# Reading the interface of a minibinder and an N-acetyltransferase

The starting design is a helical minibinder of 63 residues. It rests its third and fourth helices against strands of its target, an N-acetyltransferase from Alphaproteobacteria, while its C-terminal tail reaches toward nearby loops and the end of a helix.

Target sequence: MKVRLAVVEDIPAINALTQRSIRALHEGHYPPATIESAIRHAYGVDWQLVRDGSYFVAELDRGLAGAGGWSWRKTIAGAHGPNDPPGDPLDPSVDAARIRAFYVDPDLAGRGVGTALLKASEREACNASFARAALTSTLPARPFYARHGYALIEPFELPLPDGSSLTLMLMEKRLRN

Starting binder sequence: SEEKVRQLIEVWRRQASPEETEAFLKFLENPVYRRFAERLLEKNSVQKVYRQIKRALAAMYNL

Computed backbone of the complex, before any changes:
């Protein structure tokens, strides 16, 4: 397994992986119409993460197995497209680093792909002097982050344009060295 | 109520950046999202609703 930084040429493949991952992971946890609404309106690759050099891909012999990264920047609303300005920086002395946009190919689950991406992201956040990391987890992803030491802070609802909502969970971890 | 929504807007203006406040005001233009904010305000303090919606906006369009 190879973990490397994503490049902008990876974005179409990452978007395709994201859709497969979301559909497979959310089945049985959310209504199907809610899943499709979330794919249209809540998920997508943030170009800022790729351009910042803080987004990773994991590759196996057959190609892209997963993607995930982190950010030192504030998140205001929406993914950054190719023409959007970068967000303002976080302050590592008081803010948590943001763990962002983790997707694993459902057919390659159980091979340590998510763990490798998370460890790479946490290592880079530590190197950037962050003492904490924070993320927003879906219901089905919570056990993965809990196994890696993330504690639930607060659930919240993401409203979708169809009037449904997606239950999400803010989680945090104290990083070491 | 209209008064609680007005109070929520003022919390955004005081506590969030101009860019974050603009994103919130645009969020309120959608009637579905406005009703969502109003339902939260019925059961929660203005400050708690501020936090909840700030997290929702940050999650919107890119989880």
């Amino acid at each position: 397994m190879k973990v490397r930084l994503a490049v902008v040429e990876d974005i179409p493949a990452i978007n395709a992986l994201t859709q497969r991952s979301i559909r497979a992971l959310h089945e049985g946890h959310y209504p199907p119409a809610t899943i499709e609404s979330a794919i249209r309106h809540a998920y997508g690759v943030d170009w800022q993460l790729v351009r910042d050099g803080s987004y990773f891909v994991a590759e196996l012999d057959r190609g892209l197995a997963g993607a995930g990264g982190w950010s030192w920047r504030k998140t205001i609303a929406g993914a950054h497209g190719p023409n959007d300005p970068p967000g303002d920086p976080l302050d590592p002395s008081v803010d948590a680093a943001r763990i962002r946009a983790f997707y694993v190919d459902p057919d390659l689950a159980g091979r340590g792909v998510g763990t490798a991406l998370l460890k790479a992201s946490e290592r880079e956040a530590c190197n950037a002097s962050f003492a904490r990391a924070a993320l927003t987890s879906t219901l089905p992803a919570r056990p993965f982050y809990a196994r890696h030491g993330y504690a639930l802070i607060e659930p919240f609802e993401l409203p979708l344009p169809d009037g449904s909502s997606l239950t999400l969970m803010l989680m945090e971890k104290r990083l070491r060295n | 109520s209209e008064e609680k929504v007005r109070q929520l807007i003022e919390v955004w203006r005081r506590q969030a950046s101009p860019e974050e406040t603009e994103a919130f005001l645009k969020f309120l233009e959608n009637p579905v999202y406005r009703r969502f904010a109003e339902r939260l305000l019925e059961k929660n303090s203005v400050q708690k609703v501020y936090r909840q919606i700030k997290r929702a906006l940050a999650a919107m369009y890119n989880l």

Binder F27, Y33 and F36 gather around target P159. Helix 4 follows the target strand from E154 to L158, and the tail forms backbone hydrogen bonds with target H41, A42 and G78.

Nothing here is measured: all structures and outcomes are computed predictions. Every mutation is in the binder, and each variant is built on and compared with the baseline, the best design up to that point.

## The tail

Q: If Y61G is made, would you expect a stronger or weaker binder?

A: Much weaker, by prediction. Binder Y61 lies against target H41 and G78, and its backbone hydrogen-bonds to target H41 and A42. With glycine, the binder cannot be placed reliably, so there are no new contacts to show which loss matters.

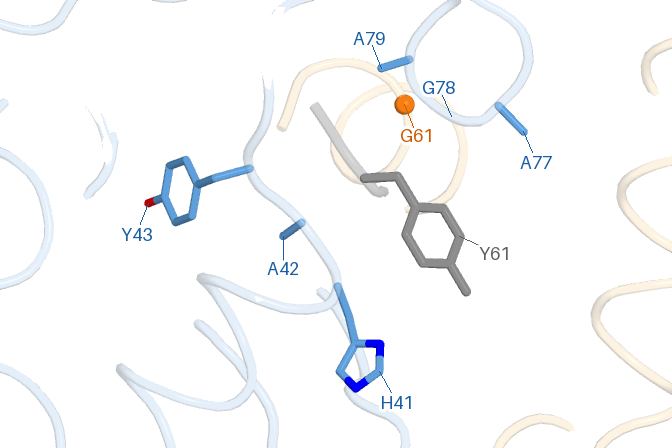
Y61G laid onto the earlier pose, with the old side chain gray, the new residue orange and target residues, including H41, A42 and G78, blue. Throughout, dashed lines are the polar contacts of just the one model drawn; a bond that most other predictions lack is treated as absent in the text.

## Helices 3 and 4 against the target

Q: Suppose V32L is introduced. What happens to predicted binding?

A: It decreases. V32, on binder helix 3, only grazes target L160, P161 and G163, and leucine is just as marginal beside P161, D162 and G163. Binder E19 even gains contact with target I76, so the contacts do not explain the decline.

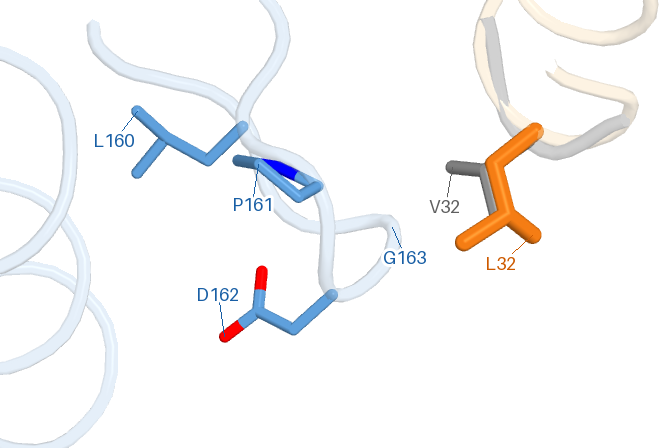
V32L beside target L160, P161, D162 and G163.

Q: How is modelled binding affected by F36W?

A: Very negatively. F36, on binder helix 3, rests on target E157 and P159, whereas the tryptophan variant has no dependable placement. Both residues are aromatic, so the larger double ring may simply not fit.

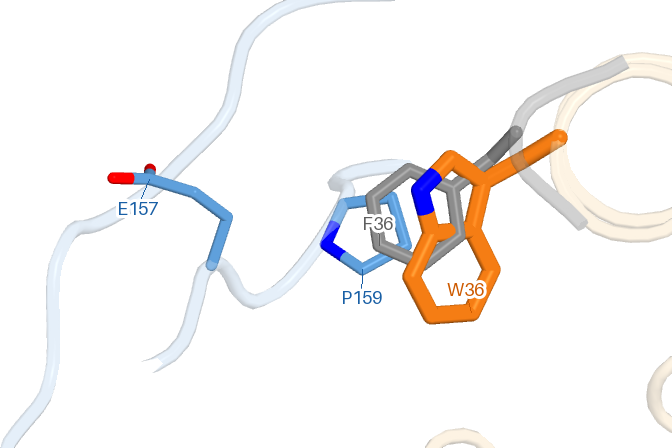
F36W with target E157 and P159.

Q: Does Q52Y raise, lower or preserve predicted binding?

A: It lowers it sharply, leaving the pose uncertain. Q52, on binder helix 4, hydrogen-bonds to target E154 and the backbone of target P155. A bulky, rigid tyrosine probably cannot reproduce the bonds of that flexible amide.

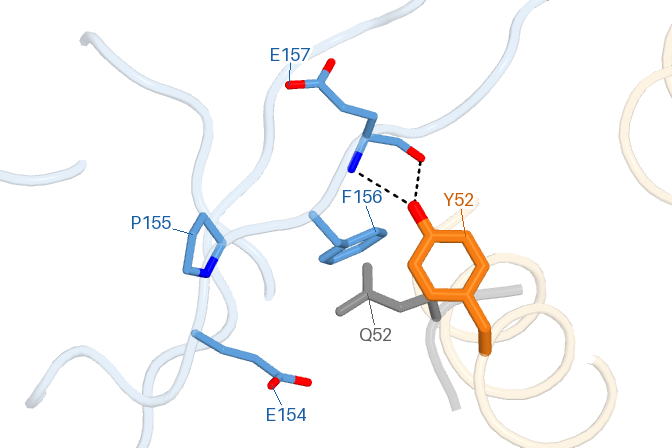
Q52Y with target E154, P155, F156 and E157.

Q: With F36E, would you expect a stronger or weaker binder?

A: Far weaker, in the prediction, and no reliable complex emerges. Glutamate removes the ring that covers target P159 and would bring a negative charge near target E157. Together with F36W, this suggests that the site needs both nonpolar character and a particular size.

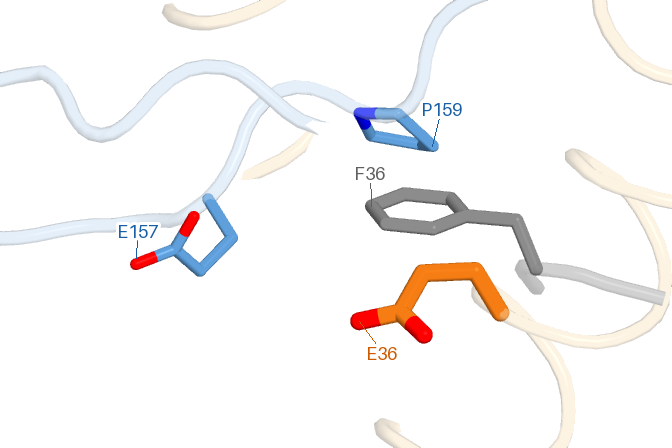
F36E with target E157 and P159.

Q: Suppose Y33I is introduced. What happens to computed binding?

A: It drops steeply. Y33, on binder helix 3, spans target P159, L160 and P161; with isoleucine, the binder's position is unresolved. Aromatic rings sit well against prolines, and a shorter, branched side chain probably cannot cover the same surface.

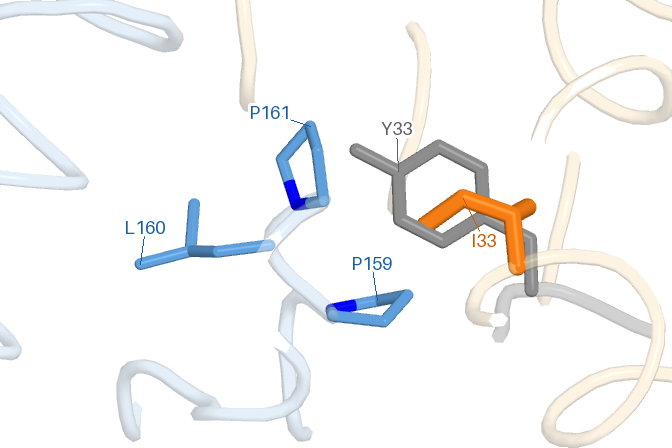
Y33I with target P159, L160 and P161.

Q: How is predicted binding affected by L57D?

A: Negatively, by a wide margin. L57, on binder helix 4, only brushes target I76, A77 and G78, yet aspartate leaves no trustworthy pose. Such light contacts explain little. Leucine may support the binder's own helix, which aspartate, a poor helix former, could unsettle.

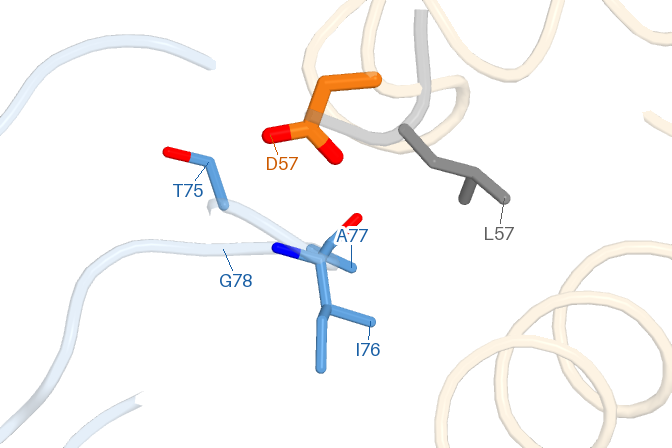
L57D laid onto the earlier pose, near target T75, I76, A77 and G78.

Q: Does L57N raise, lower or preserve modelled binding?

A: It lowers it greatly, and the placement beside the same target loop is again uncertain. Asparagine is neutral, so charge alone cannot account for both results at binder position 57. Loss of nonpolar bulk or of helix stability would fit both.

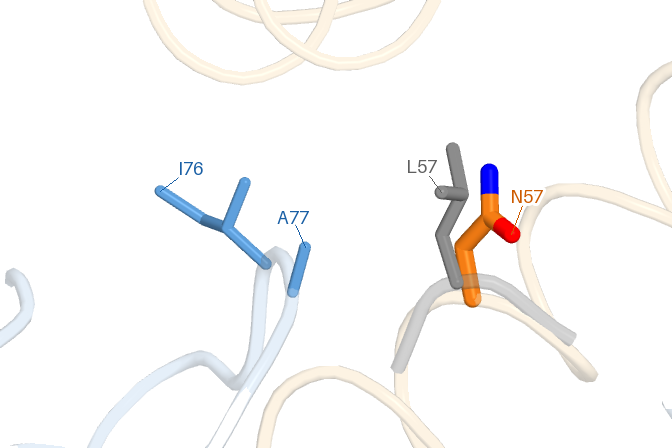
L57N laid onto the earlier pose, near target I76 and A77.

Q: If A56Y is made, is the expected binder stronger or weaker?

A: Much weaker, as modelled, with no settled binding mode. A56, on binder helix 4, sets its methyl group against target F156 and L158. The helix probably lies too close to the strand here to admit a tyrosine ring.

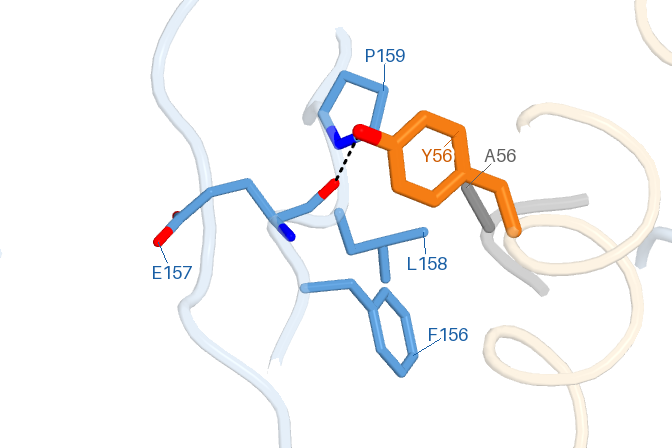
A56Y with target F156, E157, L158 and P159.

Q: Suppose A58R is introduced. What happens to predicted binding?

A: It falls a long way. Binder A58, near the end of helix 4, touches target T75, while the arginine variant cannot be positioned with confidence. A long, charged side chain may crowd this target loop.

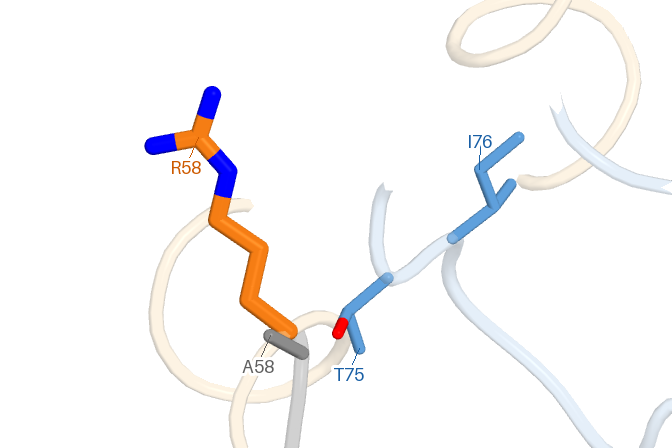
A58R beside target T75 and I76.

Q: How is computed binding affected by Y33V?

A: Very negatively, and the complex is again poorly defined. Valine has even less reach than isoleucine across target P159, L160 and P161. The two results suggest that a hydrophobic side chain is not enough at binder position 33, and that the broad ring matters.

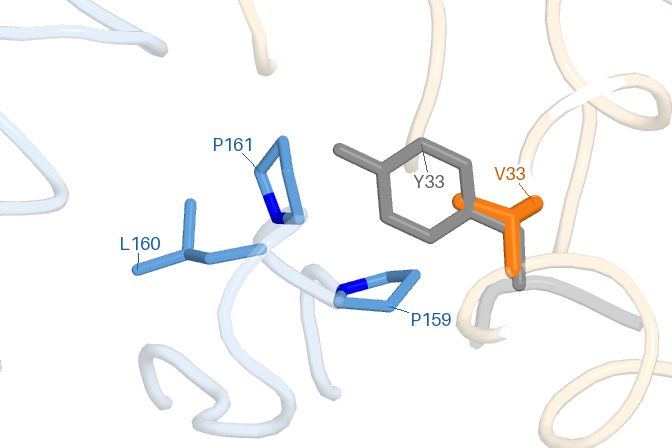
Y33V with target P159, L160 and P161.

## Around the target loop from T75 to A79

Q: Does Y61N raise, lower or preserve predicted binding?

A: It raises it, and Y61N enters the baseline. This binder tail position gives up its contact with target H41 and its backbone bonds to H41 and A42, and now nestles against target G78 and A79. A smaller residue may let the tail settle along that loop, though the contacts alone do not establish why this is better.

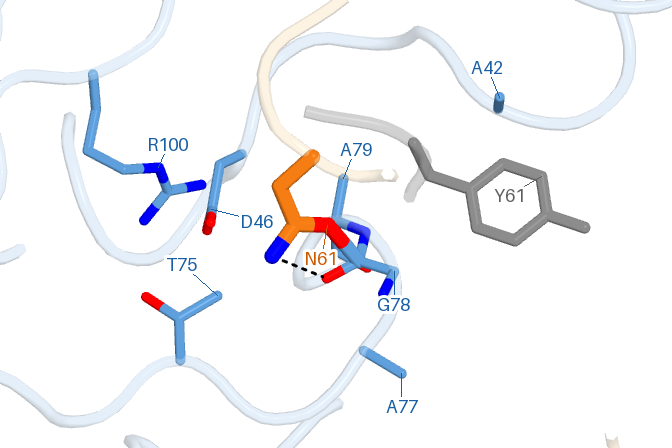
Y61N with the old binder laid onto the new pose, near target A42, G78, A79 and R100.

Q: With E20R, would you expect a stronger or weaker binder?

A: Far weaker, by prediction. E20, on binder helix 2, leans on target I76, and arginine leaves the pose in doubt. The charge reversal might be unwelcome near target K74, but the I76 contact does not itself explain so large an effect.

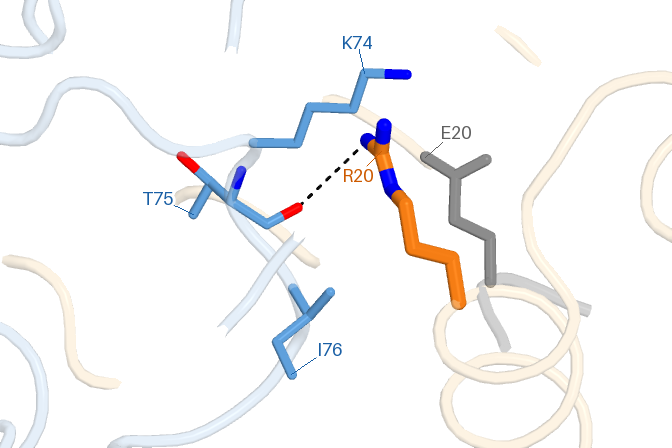
E20R beside target K74, T75 and I76.

Q: Suppose A59G is introduced. What happens to modelled binding?

A: It decreases greatly. A59, at the end of binder helix 4, sits against target F156, whereas glycine only skims target T136. Binder E20 and A58 also lose their contacts with target I76 and T75, and binder N62 loses a hydrogen bond to target R100. The methyl group probably helps seat the helix and steady the tail beyond it.

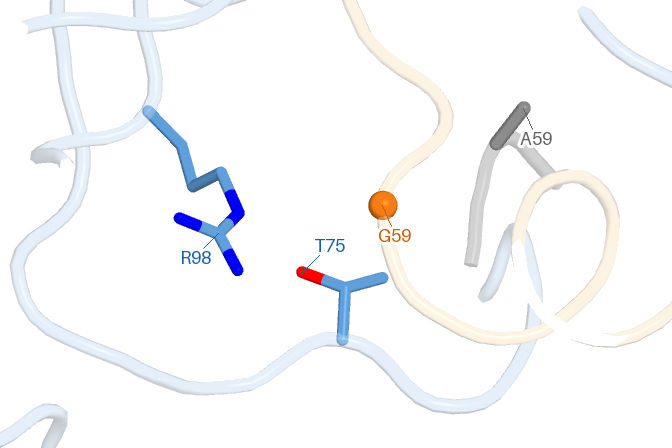
A59G with the old binder laid onto the new pose, near target T75 and R98.

Q: How is predicted binding affected by N61D?

A: Very negatively. Binder N61 lies along target G78 and A79, but the aspartate variant finds no reliable placement. The two residues are nearly the same size, which points to the added negative charge, perhaps repelled by nearby target D46.

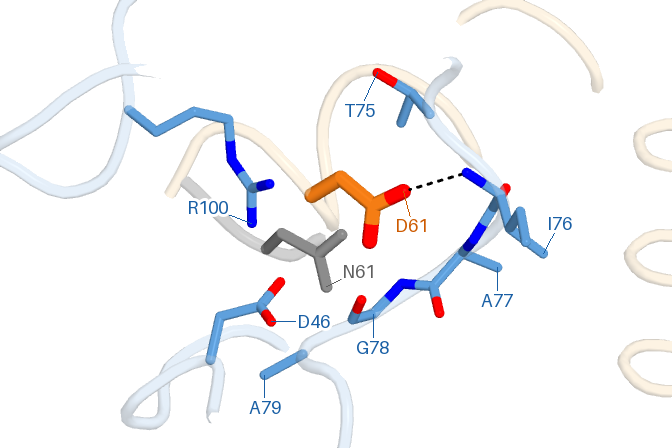
N61D with target D46, G78, A79 and R100.

## Helix 4 and the tail beyond it

Q: Does R55L raise, lower or preserve computed binding?

A: It raises it, and R55L joins Y61N in the baseline. R55, on binder helix 4, forms a salt bridge with target E154 and lies across target F156 and L170. Leucine gives up the bridge but keeps both nonpolar partners, which plausibly suit it better. Binder R51 retains its own salt bridge to target E154 and now also presses against that residue.

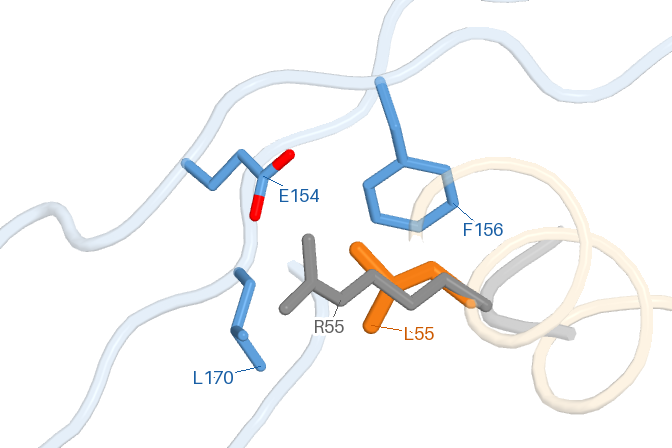
R55L with target E154, F156 and L170.

Q: If N61G is made, would you expect a stronger or weaker binder?

A: Neither; predicted binding is comparable, and the baseline keeps N61. In this baseline, binder N61 makes backbone hydrogen bonds with target A42 and A79, and glycine makes them too. Binder N62 trades its packing against target G78 for a hydrogen bond to that backbone, and settles against target R100.

This variant differs from the much poorer Y61G variant only by R55L, so tolerance of glycine appears to depend on how the rest of the interface is held.

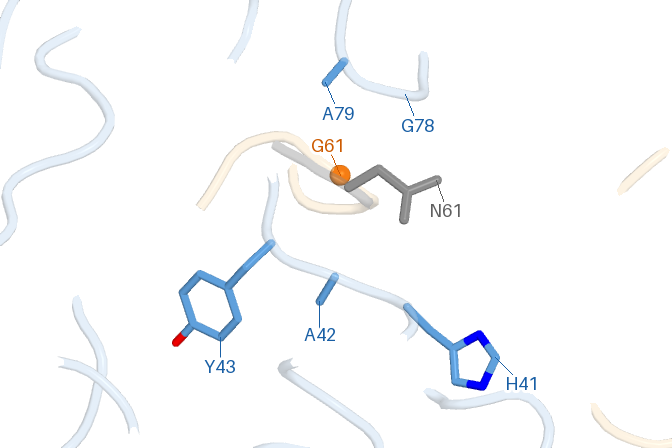
N61G with target H41, A42, Y43, G78 and A79.

Q: Suppose R51H is introduced. What happens to predicted binding?

A: It stays about the same, and the baseline keeps R51. On binder helix 4, histidine replaces the salt bridge to target E154 with a hydrogen bond and remains close against it. Binder L55 gains contact with target E154, while binder Q52 loses its bond to the target P155 backbone and its contact with target F156. These shifts may roughly balance.

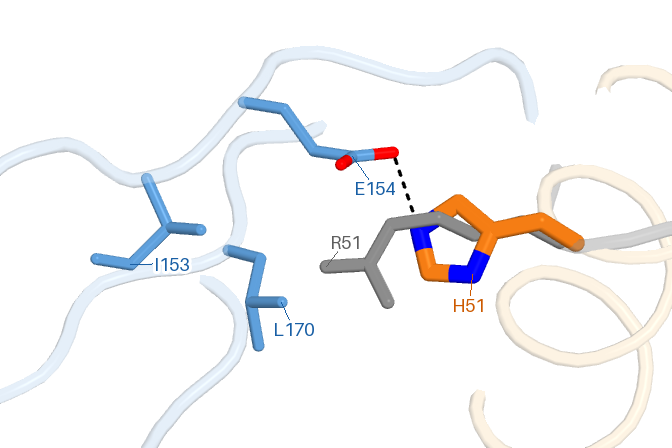
R51H with target I153, E154 and L170.

## The whole interface

The best design of the series carries Y61N+R55L. It ranks far above the start in predicted binding, and its interface is modelled with confidence.

Final binder sequence: SEEKVRQLIEVWRRQASPEETEAFLKFLENPVYRRFAERLLEKNSVQKVYRQIKLALAAMNNL

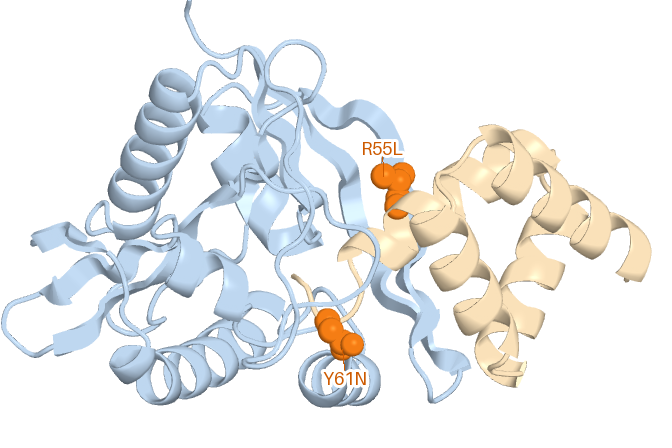
The final complex, with the target pale blue, the binder pale orange and the side chains changed by Y61N+R55L as orange spheres.

The predictions favor a binder that surrounds target P159 with aromatic rings, keeping tyrosine at 33 and phenylalanine at 36; binder F27 shares this patch but is untested. On helix 4, they favor leucine over arginine at 55 against target F156 and L170, glutamine at 52 for hydrogen bonds to the strand, and a polar partner for target E154 at 51, either arginine or histidine. Alanine suits the close approaches at binder positions 56, 58 and 59, and binder E20, V32 and L57 are each preferred to the replacements tried.

The tail holds on largely through backbone hydrogen bonds, with binder L63 adding contact with target Y43, T136 and L168. A small, neutral asparagine is favored at binder position 61, and glycine matches it only alongside L55. The predictions argue against extra bulk at binder positions 36, 52, 56 and 58, short branched residues at 33, negative charge at 36 or 61, small polar residues at 57, arginine at 20 and glycine at 59.